Changing a nanobody against a DUF1642 protein

The target is a DUF1642 domain-containing protein from Lactobacillaceae.

Target sequence: MPDDLPVIPMAAGDEIEIAKMRGQSIIELLEPLYSTDTLKTSQSVTGVWTWAVDHSDTFARAWLLGVWRVEETGEIVKLEAEK

Starting nanobody, numbered sequentially rather than by an antibody scheme: QVQLVESGGGLVQAGGSLRLSCAASGRNFRIRPMGWFRQAPGKEREFVAVVNRSGTRTDYAHSVKGRFTISRDNAKNTVYLQMNSLKPEDTAVYYCAVRAADENGNAYDYWGQGTQVTVSS

The two are predicted to dock like this:
């Protein structure tokens, strides 16, 4: 149902789209959340990754479903399933 | 519905530079992440670079990292690929791509016509 969609920041949705365009897996998408190099530098920790750490279930749901609502705009983004 | 037009390709000597442009237009086009891909003769199309909708986040194939830079100008709906230190291995048709929704809300991958880049020794 549309009311059950994960609600994620625009920047988080962008990261999902980028990862899908690269052909990345969910493990590769989540790597910035637990990479020691990413976690060790404040310049590598962006607001989207801070949000994702705090909302990892929602972030993963958006990836798996391929559909989400953009928090900032209310826009629904739906990715076409891979062939 | 969404139209992507690449330009800026050509013949260049190894070590040289080129800048590719990709202009996006269309009735229902929304600013979204966009990428560059390339296909050399007899090879599969491969990922080159991607940029998020604001232009603040980029990623690259390992083979081009440090030499190519993707950027965008959202006022012009245009994405660029600055290619420096070009090698013969970079010879390919370069395509830009975006995933965009049609008028019914279904997402489709849209590709440009491609622009030829030829790097000679």
């Amino acid at each position: 149902m549309p009311d059950d969609l994960p609600v994620i920041p625009m920047a988080a949705g962008d990261e999902i789209e980028i990862a899908k365009m690269r052909g990345q897996s969910i493990i590769e998408l989540l790597e910035p959340l637990y990479s020691t190099d990413t976690l060790k530098t404040s310049q590598s920790v962006t607001g989207v990754w801070t949000w994702a750490v705090d909302h990892s279930d929602t972030f993963a749901r958006a990836w798996l479903l391929g559909v989400w609502r953009v928090e900032e705009t209310g826009e629904i983004v739906k990715l076409e399933a891979e062939k | 519905q969404v139209q992507l037009v690449e330009s800026g390709g050509g013949l260049v000597q190894a070590g040289g530079s080129l800048r590719l442009s990709c202009a996006a237009s269309g009735r229902n086009f929304r600013i979204r992440p966009m990428g560059w891909f390339r296909q050399a003769p007899g090879k599969e199309r491969e990922f080159v670079a991607v940029v998020n909708r604001s232009g603040t986040r980029t990623d690259y194939a390992h083979s081009v990292k440090g030499r190519f830079t993707i950027s965008r100008d959202n006022a012009k709906n245009t994405v660029y690929l600055q290619m420096n230190s070009l090698k013969p291995e970079d010879t390919a048709v370069y395509y830009c791509a975006v995933r965009a929704a049609d008028e019914n809300g279904n997402a489709y991958d849209y590709w440009g016509q491609g622009t030829q880049v030829t790097v000679s020794s």

All structures and binding outcomes here are computed, not measured.

Problem: Is Arg32→Lys + Arg57→Gln predicted to mature affinity?

Solution: No, predicted affinity falls sharply against the starting design, our first reference. The binder's Arg32 (CDR1) and Arg57 (CDR2) form salt bridges with Glu17 and Glu15 on a target helix. Lysine has less reach and glutamine no charge, so either could be costly, but the variant's docking is too uncertain to tell. It is dropped.

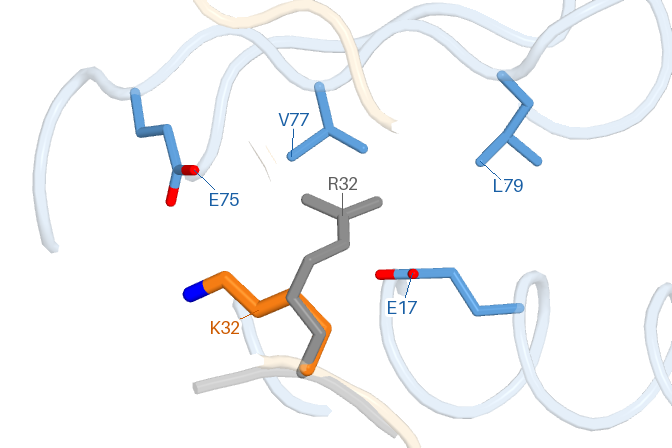
Arg32→Lys laid onto the reference pose near target Glu17 and Glu75, with the old side chain gray, the new one orange and target residues blue. Throughout, dashed lines are the polar contacts of just the one model drawn; the description keeps to bonds found in a majority of the models.

Problem: Is Pro33→Lys + Asp59→Arg deleterious to modelled binding?

Solution: Yes, severely. In the reference, Pro33 of CDR1 rests against target Asp14 and Glu17, while Asp59 of CDR2 pairs with target Arg22. Arginine at 59 would set two positive charges together, a plausible cause, though the lysine may contribute too. No reliable complex emerges, and neither change stays.

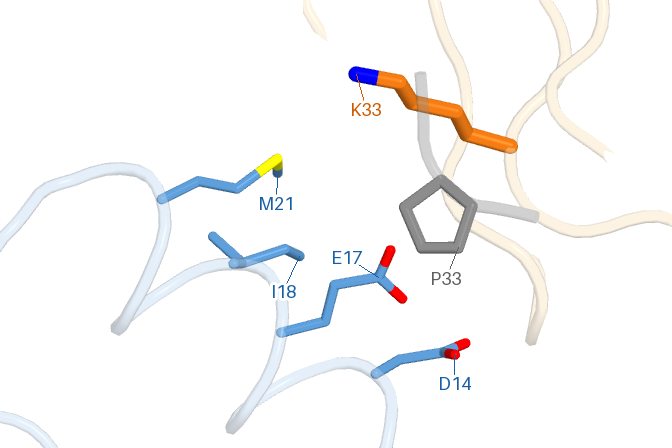
Pro33→Lys beside target Asp14, Glu17, Ile18 and Met21.

Problem: What's the predicted binding outcome of Asn52→Ile + Tyr108→Arg?

Solution: A large reduction. Asn52 in CDR2 lies against target Asp14, and Tyr108 in CDR3 only grazes target Glu80. Isoleucine would put a greasy group beside a carboxylate, and arginine removes an aromatic ring. With the variant's placement uncertain, neither can be singled out, and the reference stands.

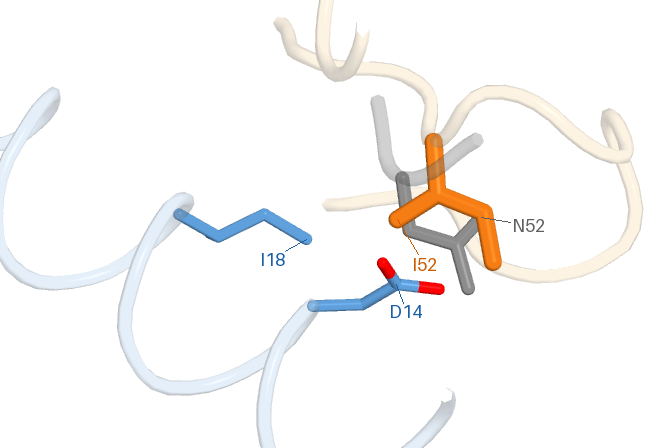
Asn52→Ile near target Asp14 and Ile18.

Problem: Would Arg99→Val + Tyr108→Lys count as affinity-maturing in the model?

Solution: No, it erodes predicted affinity badly. Arg99 in CDR3 leans on target Leu79, which the much shorter valine might not reach, and Tyr108 again gives way to a positive charge. There is no trustworthy structure to test either idea, and both changes are discarded.

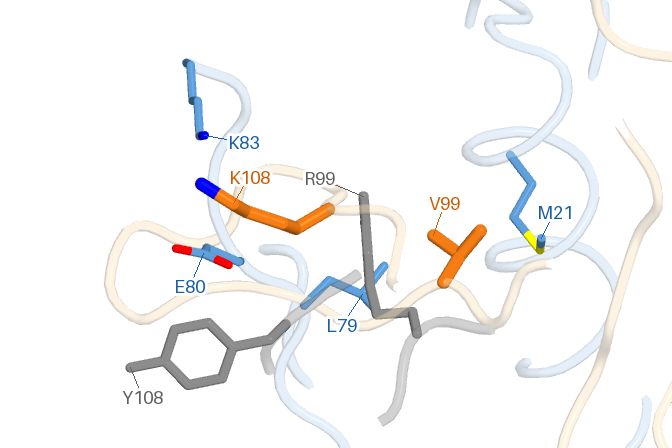
Arg99→Val + Tyr108→Lys laid onto the reference pose near target Met21, Leu79, Glu80 and Lys83.

Problem: Is Ala101→Arg + Ala107→Val + Asp109→Leu expected to be deleterious to binding?

Solution: No; it is predicted to be advantageous, and becomes the reference. All three changes sit in CDR3, where Ala107 touched target Leu79 and the other two had no lasting contact. Arg101 now forms a salt bridge with target Glu75 and a hydrogen bond to the backbone of Ile76. Val107 lies against target Lys78 and Leu79 and makes backbone-to-backbone hydrogen bonds with Lys78 and Glu80. Leu109 meets target Met21 and Glu82 and bonds to the backbone of Lys83.

The binder's Asn106, Tyr110 and Trp111 also gain contacts, while its Arg53 loses target Met10 and a salt bridge to Asp14. CDR3 appears to pair with the target's last strand and tail, an arrangement that suits strand-favoring valine, but the three changes share the credit.

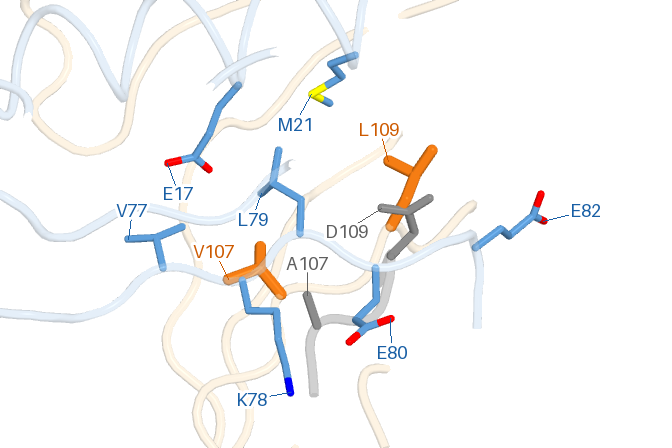
Ala107→Val + Asp109→Leu among target Met21, Lys78, Leu79, Glu80 and Glu82.

Problem: What does Arg53→Pro + Arg99→Ser do to computed binding?

Solution: It improves it, and both changes carry forward. Arg53 in CDR2 was by now only brushing target Met10 and Glu75, whereas proline sits against Asp14. Ser99 trades arginine's contact with target Leu79 for a hydrogen bond to Glu17. The binder's Arg32 gains a salt bridge to target Asp14, Pro33 reaches Ile18 and framework Phe37 reaches Arg22, although Arg101 loses its bond to Ile76. Together, the smaller residues may let the binder settle onto the helix.

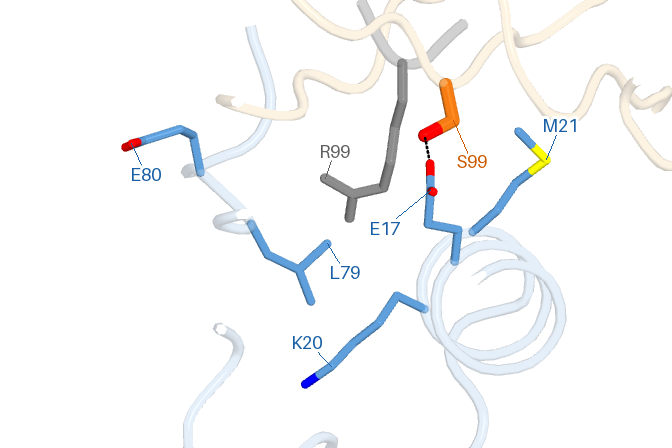
Arg99→Ser near target Glu17, Met21 and Leu79.

Problem: Does Arg30→Lys + Val107→Arg + Tyr110→Arg mature predicted affinity?

Solution: No, it erodes it heavily, and the reference holds. Arg30 in CDR1 forms a salt bridge with target Glu75, and Tyr110 in CDR3 has no persistent contact. Val107 fits against target Glu17, Lys78 and Leu79 while pairing with the strand. A long, charged arginine could disrupt that fit, but this is a guess, since the variant cannot be placed dependably.

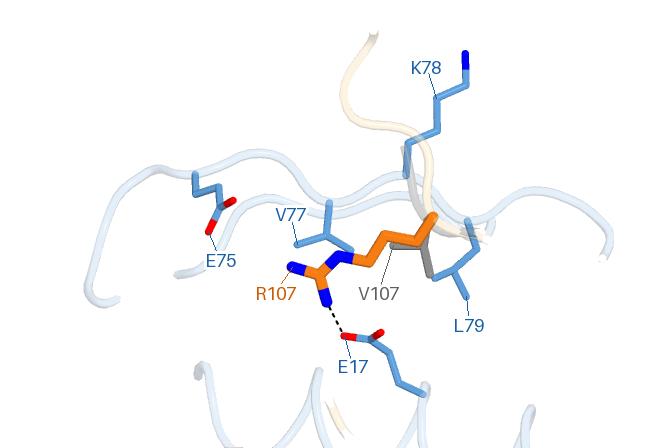
Val107→Arg beside target Glu17, Lys78 and Leu79.

Problem: Is Asn104→Gly deleterious to predicted binding?

Solution: Yes, strongly, so asparagine stays. This CDR3 residue only skims target Ile76, and glycine makes no regular contact. The losses lie elsewhere: the binder's Arg30 gives up its salt bridge to target Glu75, and Arg101 loses a salt bridge to Glu17 and contact with Val77. Asn104 may hold the loop in a shape that flexible glycine does not maintain.

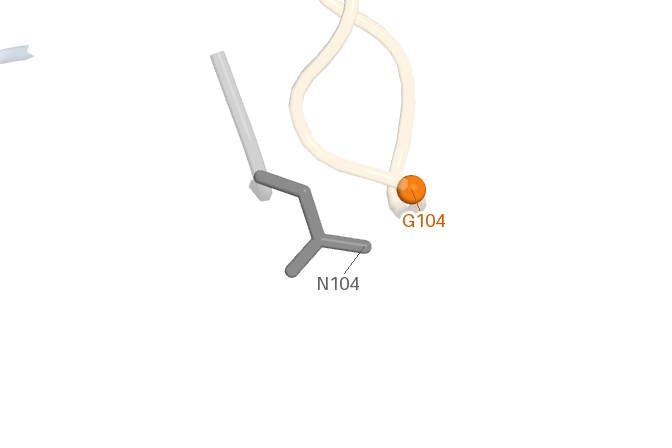
Asn104→Gly with the old binder laid onto the new pose, and no target residue close enough to draw.

Problem: What's the modelled binding outcome of Gly105→Tyr?

Solution: A steep reduction, and glycine is kept. Gly105 in CDR3 makes a backbone-to-backbone hydrogen bond with target Lys78. Glycine permits close approach and backbone angles that other residues resist, so tyrosine may crowd the strand or distort the loop. The variant yields no credible complex to confirm this.

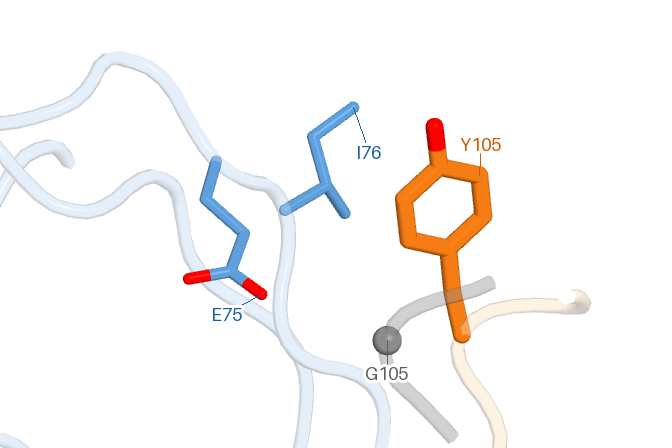
Gly105→Tyr near target Glu75 and Ile76.

Problem: Would Tyr108→Ile be considered affinity-maturing by the model?

Solution: No, predicted affinity drops greatly, the docking becomes uncertain, and tyrosine remains. In this reference, Tyr108 lies against Glu80 and Lys83 in the target's tail. All three variants replacing it have fared badly, and this one isolates the position. Its broad ring seems to supply something that hydrophobicity alone does not.

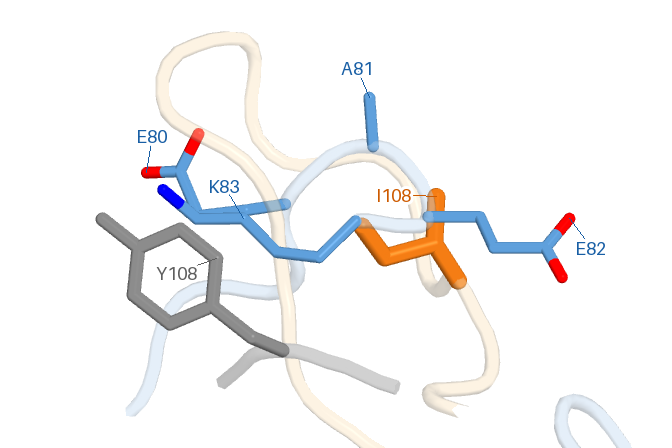
Tyr108→Ile laid onto the reference pose beside target Glu80, Ala81, Glu82 and Lys83.

Problem: Is Arg32→Ile + Asn106→Glu predicted to be deleterious?

Solution: Yes, very much so, and the pair is dropped. Isoleucine cannot keep Arg32's salt bridge with target Asp14. Asn106 in CDR3 rests on target Glu80, so glutamate there would bring like charges together. Without a dependable structure, the two effects cannot be separated.

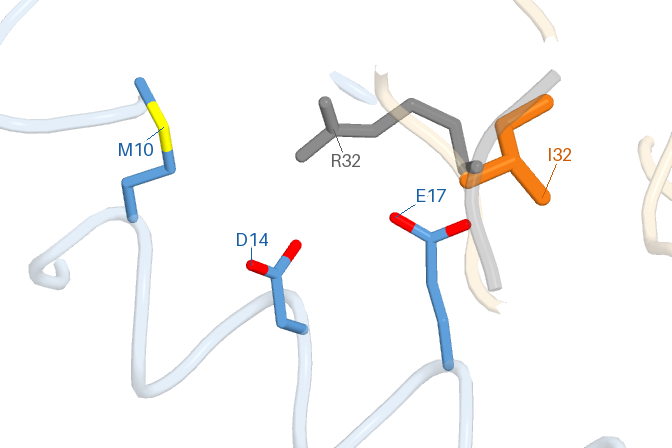
Arg32→Ile laid onto the reference pose near target Met10, Asp14 and Glu17.

Problem: What's the expected binding outcome of Arg32→Gly?

Solution: An improvement, making this the reference. The salt bridge to target Asp14 disappears, glycine makes no lasting contact, and the only gain is the binder's Ala97 meeting target Met21. Contacts explain little here; glycine may let CDR1 relax. The bridge is evidently dispensable in this design, so its loss alone is unlikely to explain the previous variant.

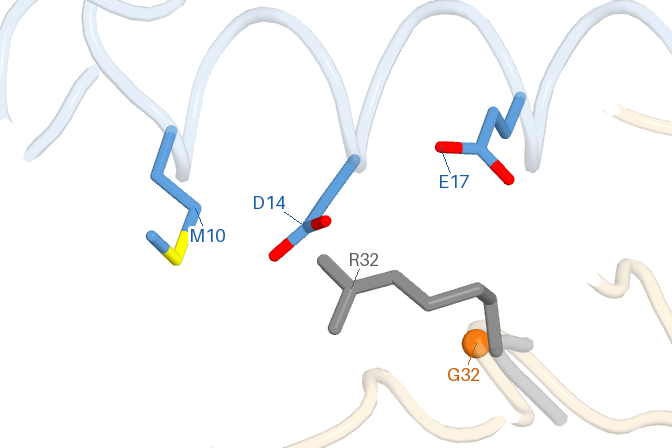
Arg32→Gly near target Met10, Asp14 and Glu17.

Problem: Is Pro33→Met + Val50→Leu + Ser99→Lys affinity-maturing in the prediction?

Solution: No, it erodes computed affinity and is set aside. All three larger side chains reach target Met21. Met33 keeps target Ile18 and swaps Glu17 for Asp14, Leu50 in CDR2 keeps Ile18, and Lys99 replaces serine's hydrogen bond to Glu17 with a salt bridge. CDR2 gains other contacts too, but the binder's Phe37, Pro53 and Ala97 lose target Arg22, Asp14 and Met21, respectively. The combined bulk may shift the helix out of its seat.

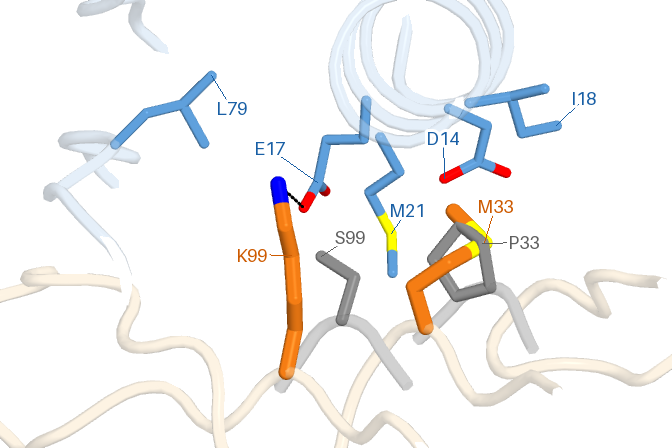
Pro33→Met + Ser99→Lys against target Asp14, Glu17, Ile18 and Met21.

Problem: Is Thr56→Gly deleterious to computed binding?

Solution: No, it is predicted to be about neutral. Neither threonine nor glycine at this CDR2 position touches the target consistently, so there is little to win or lose. The reference keeps threonine.

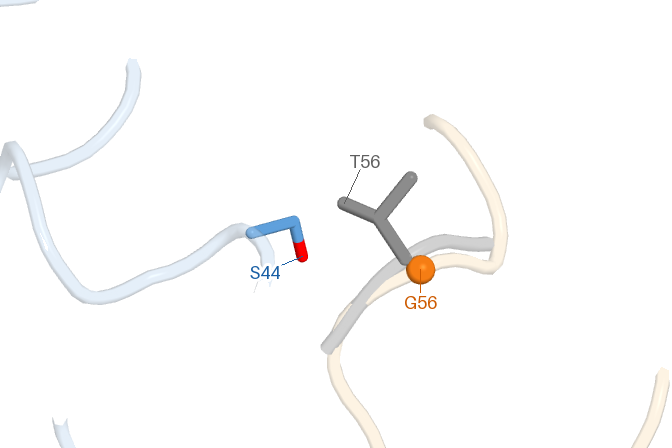
Thr56→Gly with target Ser44 nearby.

Problem: What's the predicted binding outcome of Gly35→Leu + Pro53→Thr + Ser99→Leu?

Solution: A large reduction, and none is kept. Gly35 in CDR1 scarcely reached target Met21, but Leu35 and Leu99 both press on it. Leu99 still touches target Glu17 but cannot hydrogen-bond with its side chain. Thr53 touches target Met10 and hydrogen-bonds to Asp14. Despite a few further gains, the binder's Pro33 loses target Glu17, Phe37 loses Arg22 and Ala97 loses Met21. Crowding around Met21 is again plausible, though no single change is isolated.

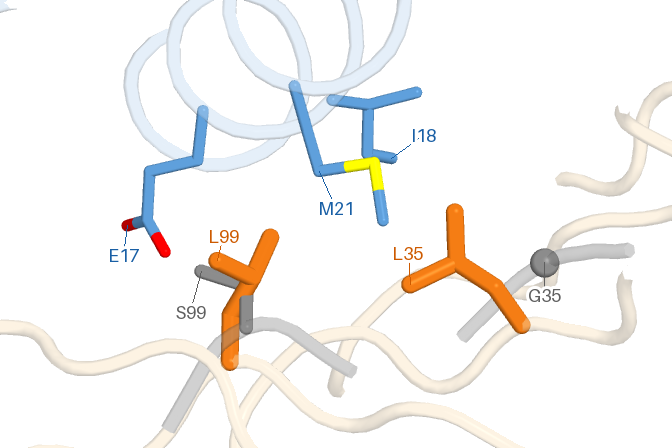
Ser99→Leu + Gly35→Leu beside target Glu17, Ile18 and Met21.

Problem: Would Gly35→Met be predicted to mature affinity?

Solution: No, predicted affinity declines, so glycine stays. Where glycine just grazed target Met21, methionine contacts both Met21 and Arg22. However, the binder's Phe37 loses both of those partners and Ala97 loses Met21. As with leucine, a side chain here seems to take space that the target helix needs.

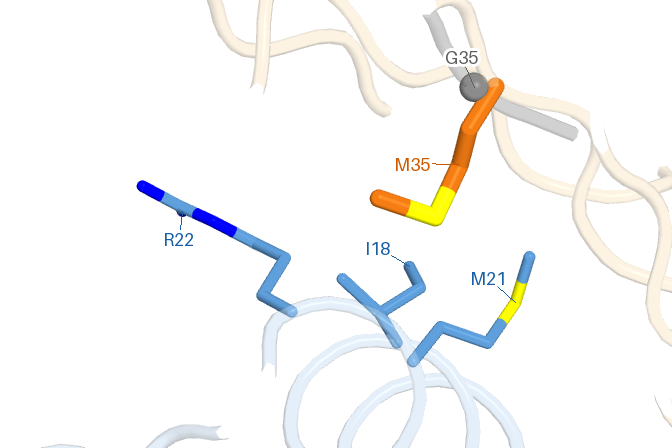
Gly35→Met against target Ile18, Met21 and Arg22.

Problem: Is Ser99→His deleterious to modelled binding?

Solution: No, it is roughly neutral in the model, and serine is retained. Histidine preserves the hydrogen bond and contact with target Glu17, and both it and the binder's Pro33 now touch Met21. In exchange, the binder's Ala97 loses target Met21 and Val107 loses Glu17. Position 99 can evidently take a larger residue, here an uncharged hydrogen-bonding one.

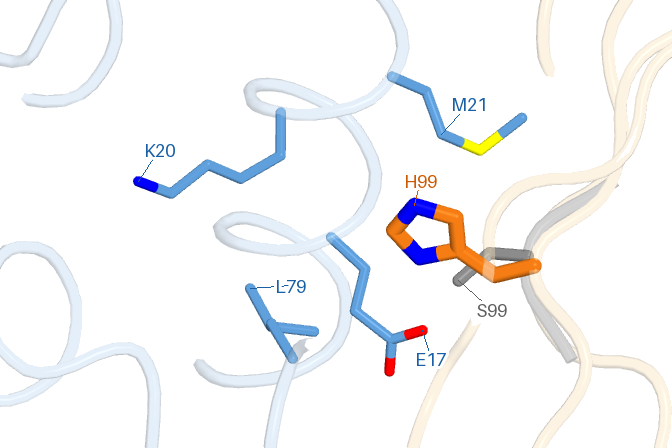
Ser99→His near target Glu17, Lys20, Met21 and Leu79.

The best design overall carries Arg32→Gly + Arg53→Pro + Arg99→Ser + Ala101→Arg + Ala107→Val + Asp109→Leu. It is predicted to bind far better than the start, with moderate confidence in the modelled interface.

Final sequence: QVQLVESGGGLVQAGGSLRLSCAASGRNFRIGPMGWFRQAPGKEREFVAVVNPSGTRTDYAHSVKGRFTISRDNAKNTVYLQMNSLKPEDTAVYYCAVSARDENGNVYLYWGQGTQVTVSS

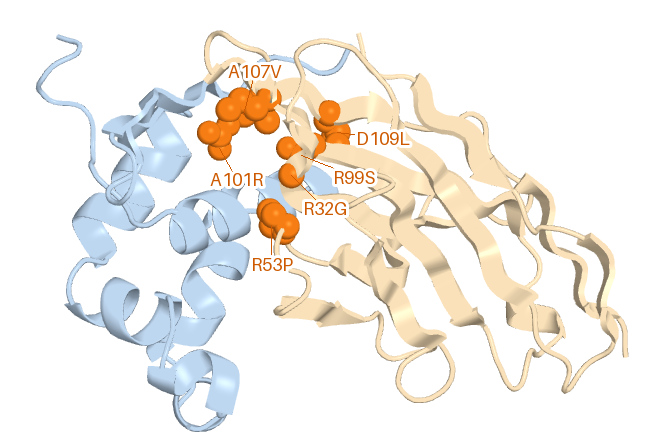
The final complex, with the target pale blue, the binder pale orange and side chains that differ from the start as orange spheres.

The predictions favor a binder that holds two parts of this target. Along the last strand and tail, they favor CDR3 backbone pairing through Gly105 and Val107, an aromatic Tyr108 and neutral Asn106 against target Glu80, and hydrophobic Leu109 against Met21 and Glu82. The binder's Arg30 and Arg101 answer target Glu75, and Asn104 appears to support the loop.

On the helix, they favor compact binder residues: Pro33 and Val50 at target Ile18, Pro53 at Asp14, Ala97 at Met21, and serine or histidine at 99 to hydrogen-bond with Glu17. Framework Phe37 covers target Met21 and Arg22, with Phe47 also on Arg22, while the binder's Arg57 and Asp59 complement target Glu15 and Arg22. Glycine is favored at binder positions 32 and 35.

Single changes argue against bulk at binder positions 35 and 105, glycine at 104 and isoleucine at 108. Combined changes suggest, less firmly, avoiding like charges opposite target Arg22 and Glu80, and avoiding several large side chains around Met21, where new contacts tend to displace existing ones.